Side-chain swaps in a nanobody designed against PqqD

The site on coenzyme PQQ synthesis protein D (PqqD) from Pseudonocardiaceae poses a mixed chemical problem. Its helices set small alanines beside a tryptophan, leucines and long basic side chains, while the neighboring loops carry acids. A binder has to cover the nonpolar surface while accommodating charges of both signs. All structures and outcomes here come from computation and remain unverified predictions.

Target sequence: MSTEQATRIAVGPIRAVNENEYVATVDGGEHRVLLPHWLLAKLVAREYCQDELDGPRAVEAAVRALVEVHPGRPLPDVIEVDRLVRAEHDYLDHLASRLCRH

Starting nanobody, 124 residues: QVQLQESGGGLEQAGDSLRLSCAASGLTSSIVLAGWFRQAPGKEREFVAYINVSSGRTYYTNSVKGRFTISRDNAKNTVYLQMNSLKPEDTAVYYCARDPTGYRSGSFPGFDYWGQGTQVTVSS

Co-folded model of the target and the binder:
Amino acid sequence: MSTEQATRIAVGPIRAVNENEYVATVDGGEHRVLLPHWLLAKLVAREYCQDELDGPRAVEAAVRALVEVHPGRPLPDVIEVDRLVRAEHDYLDHLASRLCRH
Amino acid sequence: QVQLQESGGGLEQAGDSLRLSCAASGLTSSIVLAGWFRQAPGKEREFVAYINVSSGRTYYTNSVKGRFTISRDNAKNTVYLQMNSLKPEDTAVYYCARDPTGYRSGSFPGFDYWGQGTQVTVSS
Repeated sequence: MSTEQATRIAVGPIRAVNENEYVATVDGGEHRVLLPHWLLAKLVAREYCQDELDGPRAVEAAVRALVEVHPGRPLPDVIEVDRLVRAEHDYLDHLASRLCRH
Repeated sequence: QVQLQESGGGLEQAGDSLRLSCAASGLTSSIVLAGWFRQAPGKEREFVAYINVSSGRTYYTNSVKGRFTISRDNAKNTVYLQMNSLKPEDTAVYYCARDPTGYRSGSFPGFDYWGQGTQVTVSS
């Protein structure tokens, strides 16, 4: 099941290249994650679920959400979060849910 | 029909303060997110600040934290941007924007409603 896969992948370490781009290690492989700061802030602000923006935690959520919606697919070398939320309603729902952990 | 009108822009010196206002009319009860963006000449429009007008929670781009404050007056359907310690890098056209609560709009992740902009110029 996609949720089990998303839970079992190893995500980290994660480092910021700048406020809009990160490098995440996922199961030993490096992936670039393009997560614009404005998008992170908008998702958090709409859902009112966090007091502080945490880029690395959001990157982990973005990676795990992608595994959930595309189980069994290899992760892309470059994960473009803006493109994913624009193109795929399921991705946005999974990402928003993971950003707003209880 | 939702209309947003910015005001308060002008020419300032570095270190000065300025307060922008964004009055909204024609609001529906479904609008809960308001924000400020800015666009410098030759640059892409960038996020400045958001406020969830229901909860009052605020979020800022890193370059304005500690200097800018977004706030609201729900009775007036108005959102403000208090801009302190202005820098030449803050020179831009400032836009306010509003987005519906709980609904994914056709513009998401963009905003559905935008003002026409107000110019802020900061000289050194």

Numbering is sequential along each chain and follows no antibody scheme. Every swap is in the binder, and each round is built on and compared with the running best, initially the starting design.

Round 1 swaps Y50→Q and R57→G in CDR2, and the design ranks far lower. Y50 had covered target A41, K42 and A45 and hydrogen-bonded to the W38 backbone, while R57 lay against target Y48 and formed a salt bridge with D51. The variant has no reliable placement, so the two losses cannot be weighed separately.

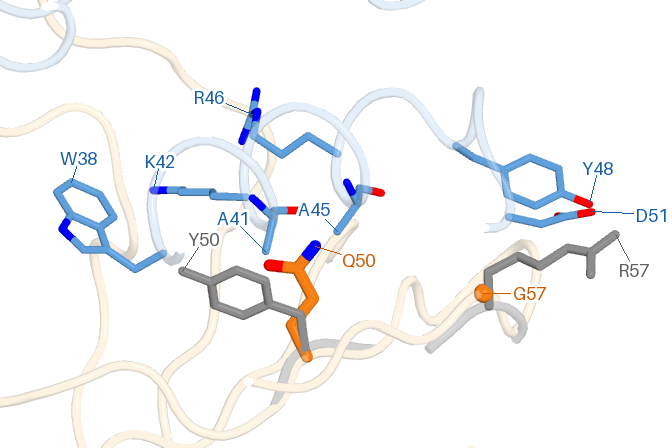
Y50→Q and R57→G overlaid on the earlier pose near target A41, A45, Y48 and D51, with old side chains gray, new ones orange and target residues blue. Here and below, any dashes link polar atoms that lie close in one sampled model; the discussion ignores those that don't recur across predictions.

With R57→N, Y59→Q and F111→P, round 2 ranks lower. Y59 had rested on target V44, A45 and L53 and hydrogen-bonded to the Q50 backbone, and F111, in CDR3, lay against target K42. The new pose is uncertain, but glutamine seems a poor substitute for a ring on that nonpolar patch.

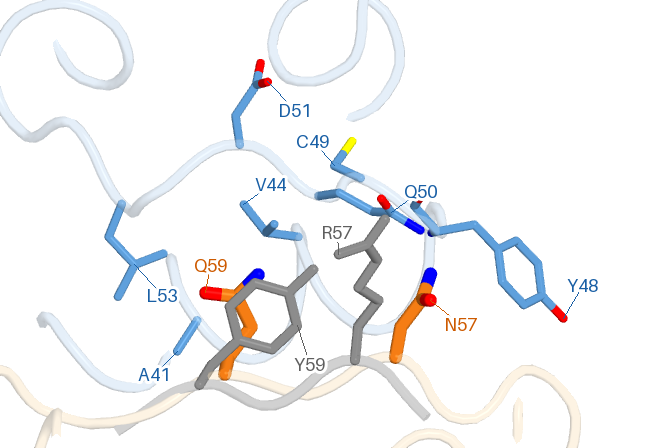
Y59→Q and R57→N near target V44, Y48, D51 and L53.

Round 3 combines Y59→F, G102→L and R104→Q and ranks lower. Phenylalanine keeps the ring but lacks the hydroxyl that probably bonds to target Q50. G102 had only grazed target R46, whereas R104 bonded to the target's V85 backbone and touched H89. Without a trustworthy pose, the cause stays open.

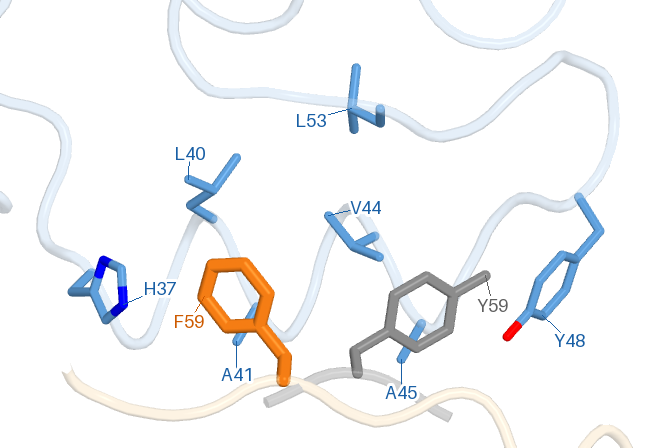
Y59→F near target V44, A45 and L53.

The pair Y50→K and D99→Y ranks far lower in round 4. D99, in CDR3, had formed salt bridges with target K42 and R46. Removing that acid and adding a lysine near K42 plausibly spoils the charge balance, although the model finds no clear arrangement for the complex.

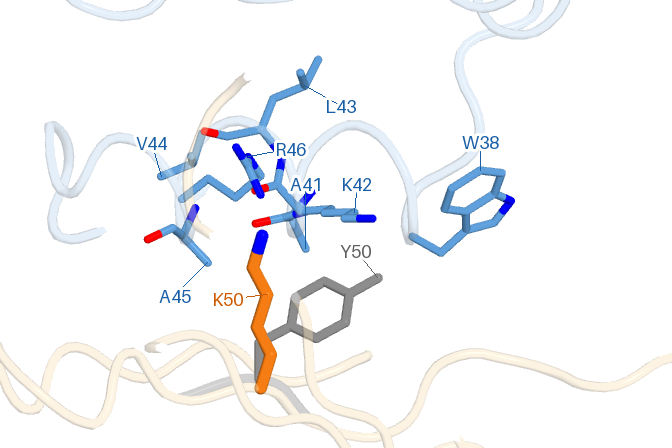
Y50→K overlaid on the earlier pose near target A41, K42 and A45.

In round 5, D99→W, P109→Y and G110→Y yield a design that ranks lower. P109 had touched target W38 and R86, and the backbones of P109 and G110 both bonded to target K42. The added rings may crowd CDR3 as it loses its salt bridges, but the pose is too doubtful to tell.

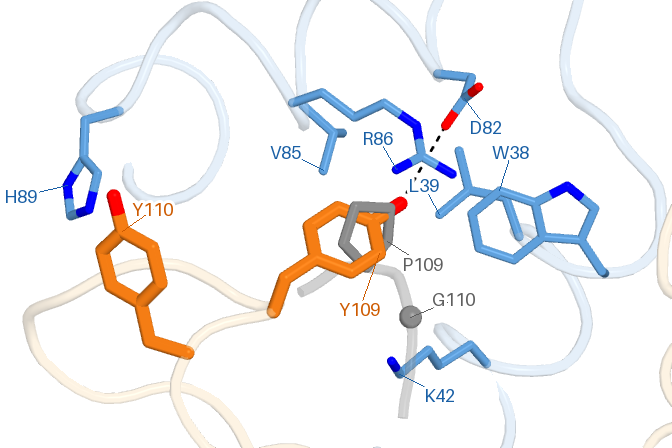
P109→Y and G110→Y near target W38, K42 and R86.

Round 6 makes S105→G, S107→T and F111→D in CDR3, and the design ranks higher. G105 just brushes target D93, T107 has no persistent contact, and D111 gives up phenylalanine's contact with target K42. Elsewhere, binder T61 gains a hydrogen bond to target H37 and R57 one to the Y48 backbone, while Y50 loses its bond to W38. The new side chains explain little directly, so the benefit may come from a shift in the loop or the fit. All three swaps are carried forward.

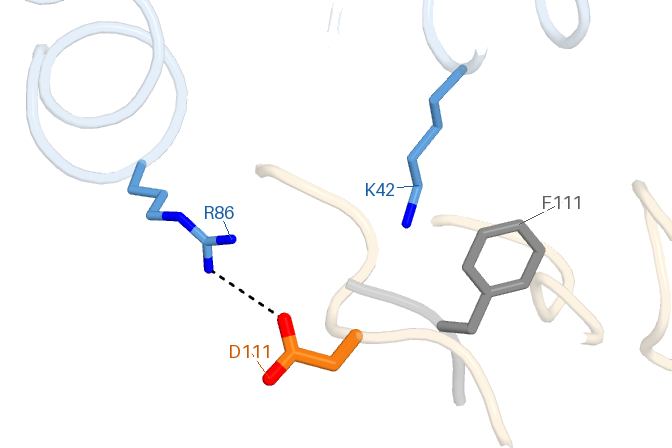
F111→D near target K42 and R86.

N52→D with G105→P ranks far lower in round 7. N52, in CDR2, had hydrogen-bonded to the target's A45 backbone and rested against Y48. Aspartate cannot donate a hydrogen bond as the amide does, and it sits near the like charge of target E47. P105 skims target D93 much as glycine did, and binder T61 loses its bond to H37.

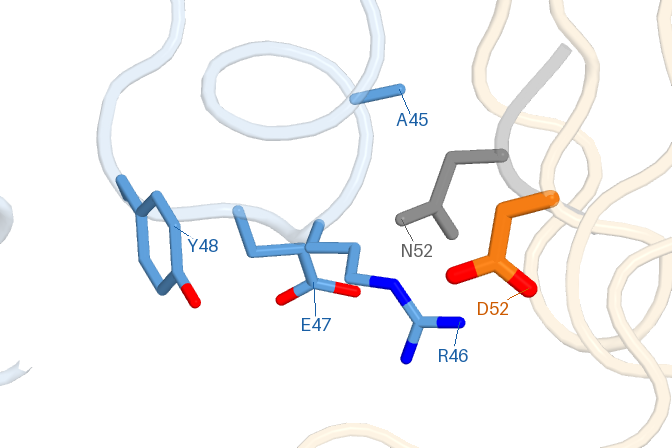
N52→D near target A45, E47 and Y48.

Round 8 introduces S30→N in CDR1 and R57→S, and the result ranks higher. Position 30 has no lasting target contact before or after. S57 only grazes target Y48, giving up arginine's backbone bond there and its salt bridge with D51. The contacts do not explain the gain, but they suggest that this salt bridge is dispensable. Both swaps join the running best.

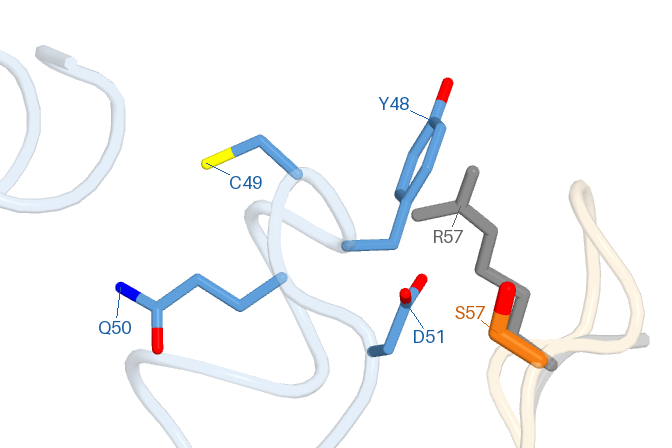
R57→S near target Y48 and D51.

The swaps N52→G, F108→Y and P109→V in round 9 rank far lower. By now F108 sits against target W38, V85 and R86, with P109 also on W38. Glycine removes the amide that bonded to target A45, tyrosine adds a polar hydroxyl, and valine releases proline's backbone constraint. Any of these could matter, since no dependable pose emerges.

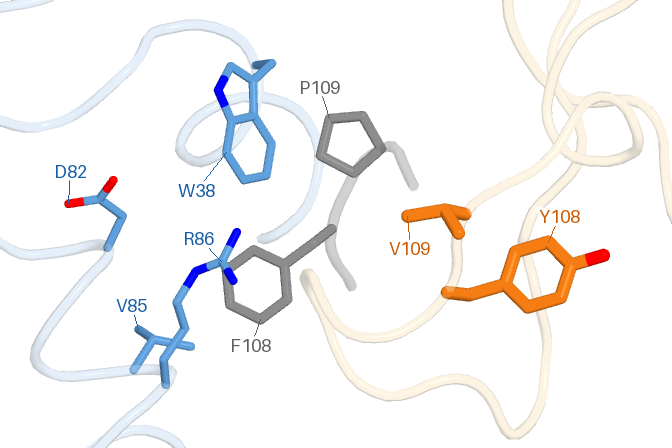
F108→Y and P109→V overlaid on the earlier pose near target W38, V85 and R86.

Round 10 places Y50→L, S55→F and Y59→L in CDR2 and ranks far lower. L50 still touches target A41, K42 and A45, but F55 loses serine's contact with Y48. L59 stays on target V44 and A45 and reaches A41 and D51, while losing E52, L53 and the bond to Q50. Nonpolar character alone appears insufficient here, and the tyrosines' shape and reach may count too.

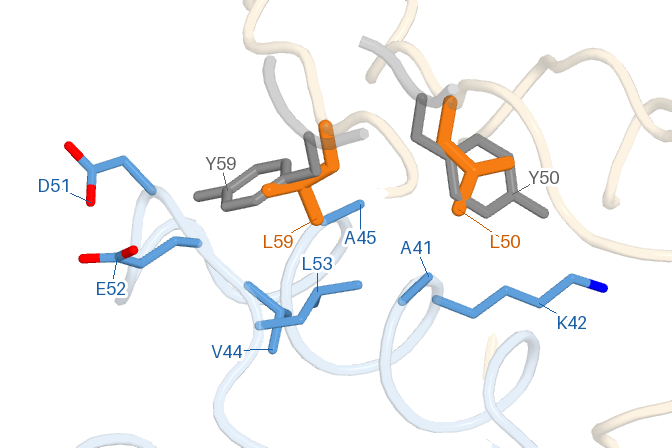
Y50→L and Y59→L near target A41, V44, A45 and L53.

For round 11, Y50→S, G106→L and P109→H give a design that ranks far lower and cannot be placed reliably. Serine is probably too small to cover target A41 and A45 as tyrosine did. The other swaps replace the glycine whose backbone bonded to target K42 and the proline on W38, and may distort CDR3.

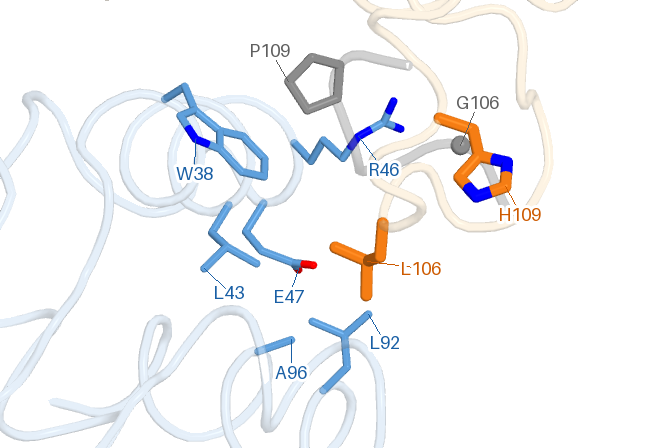
G106→L and P109→H overlaid on the earlier pose near target W38, L43 and R46.

Round 12, with Y50→E and T107→R, ranks far lower. Glutamate puts a charge where a ring covered the target's alanines. The T107 backbone had been bonding to target K42, and arginine brings a like charge toward that lysine. Both mismatches are inferences, because the pose is unresolved.

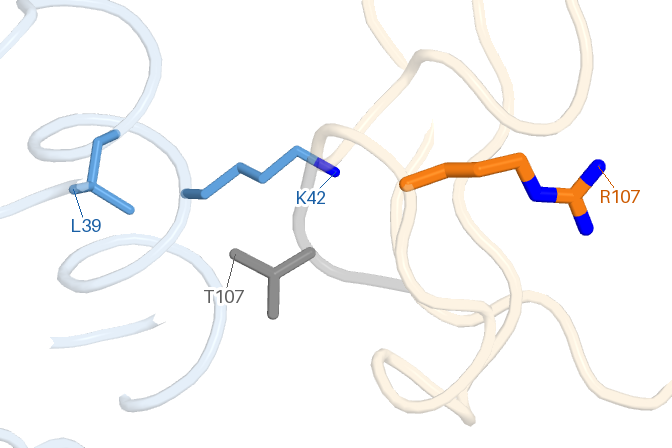
T107→R overlaid on the earlier pose near target L39 and K42.

Y103→H and T107→I make up round 13, which ranks higher. H103 loses tyrosine's hydrogen bond to target E47 and its contact with L92. I107 keeps the backbone bond to target K42 and now nestles against L39, K42, L43 and R46. Isoleucine is branched like threonine but wholly nonpolar, which suits leucines and the hydrocarbon stems of basic residues. That packing is the likelier source of the gain, though neither swap is tested alone, and both are retained.

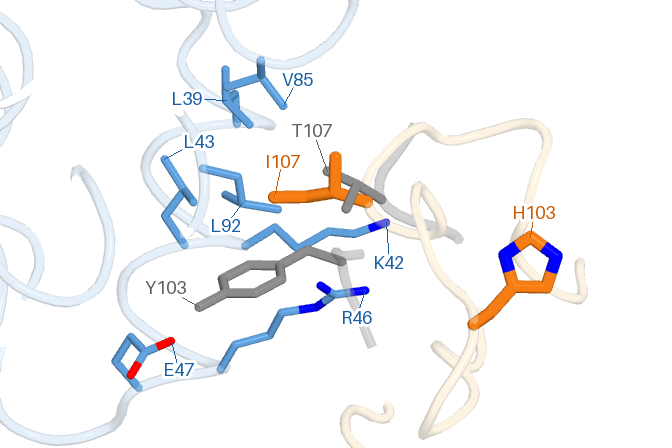
T107→I and Y103→H near target L39, K42, L43, R46 and E47.

Round 14 applies Y50→R, F108→L and P109→Y and ranks far lower, with no settled pose. Arginine replaces the ring beside target K42 with another positive charge. The other swaps alter both CDR3 residues that lay on target W38, so two parts of the interface are probably disturbed together.

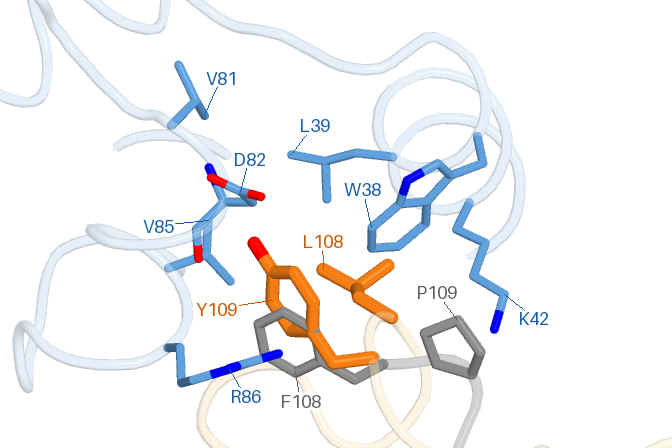
F108→L and P109→Y near target W38, V85 and R86.

In round 15 the design with N52→D and D99→E ranks far lower. D52 loses the bond to target A45 and scarcely reaches Y48. The longer E99 keeps the salt bridge with target R46 but leaves K42. Binder Y50 also slips off A45, and S55 off Y48, suggesting that small chemical changes can unseat CDR2.

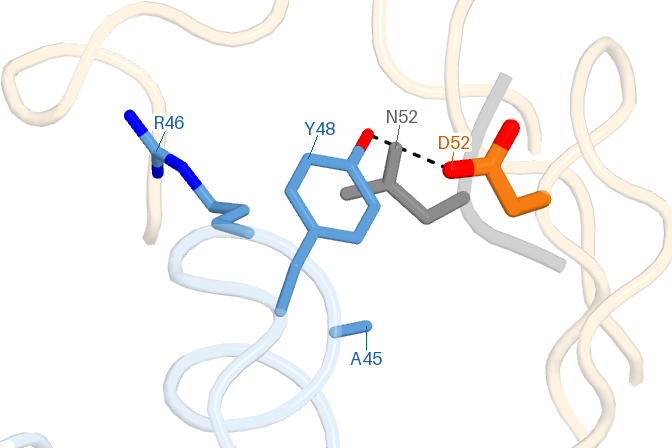
N52→D near target A45, R46 and Y48.

Round 16 pairs Y59→N with P109→Y and ranks far lower. N59 touches only target A41, abandoning V44, A45, E52, L53 and the Q50 backbone. Y109 loses proline's hold on target W38. Binder S55 and S57 gain hydrogen bonds to target E47, but these apparently do not make up for the lost packing.

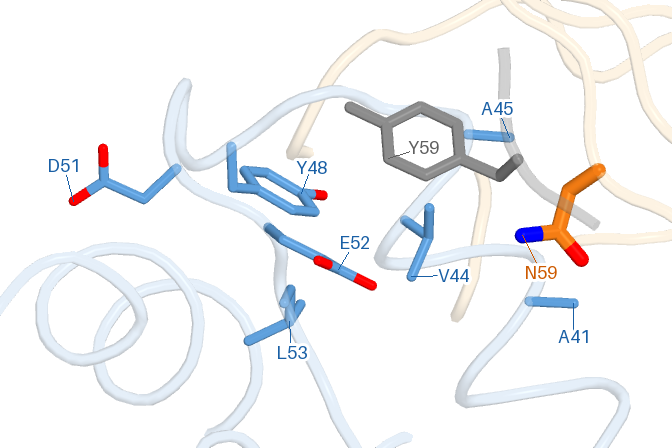
Y59→N near target A41, V44, A45 and L53.

With N52→F and P109→Y, round 17 ranks far lower. A phenyl ring cannot supply asparagine's hydrogen bond to target A45, and tyrosine again replaces the proline that met W38. No credible pose is available to separate the effects.

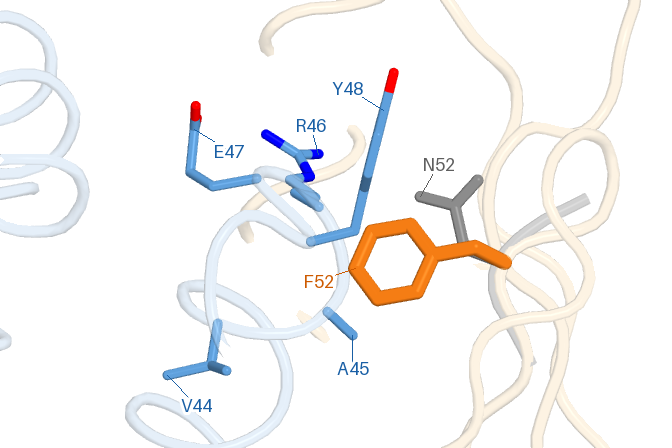
N52→F overlaid on the earlier pose near target A45, E47 and Y48.

The best design overall comes from round 13. It carries S30→N, R57→S, Y103→H, S105→G, S107→I (by way of threonine) and F111→D, ranks far higher than the start, and has a confidently predicted interface.

Final sequence: QVQLQESGGGLEQAGDSLRLSCAASGLTSNIVLAGWFRQAPGKEREFVAYINVSSGSTYYTNSVKGRFTISRDNAKNTVYLQMNSLKPEDTAVYYCARDPTGHRGGIFPGDDYWGQGTQVTVSS

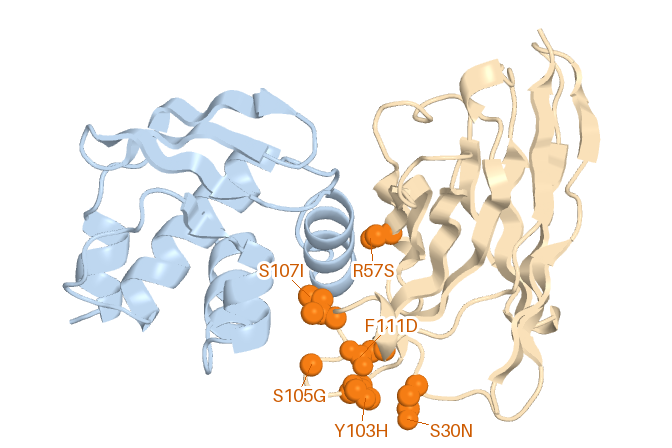
The final complex, with the target pale blue, the binder pale orange and side chains that differ from the start as orange spheres.

For this target, the predictions favor a CDR2 that combines aromatic cover with backbone hydrogen bonds. Binder Y50 covers target A41, K42 and A45, Y59 spans V44, A45 and L53 while bonding to Q50, and the neutral amide of N52 bonds to A45. In CDR3 they favor a branched nonpolar residue at 107 against target L39 and L43, with F108 and P109 on W38. Binder aspartates D99 and D112 meet target R46 and K42, respectively. The framework adds F47 on target W38 and A41, T61 bonded to H37, and K65 paired with E52, while a small serine suffices at CDR2 position 57.

The predictions argue against replacing either tyrosine, putting an acid at 52 near target E47, removing the aspartate at 99, exchanging P109 for something bulkier, or adding positive charge near target K42. Every design with such a change ranks lower, but swaps always come in groups, so the case against any single one remains an inference.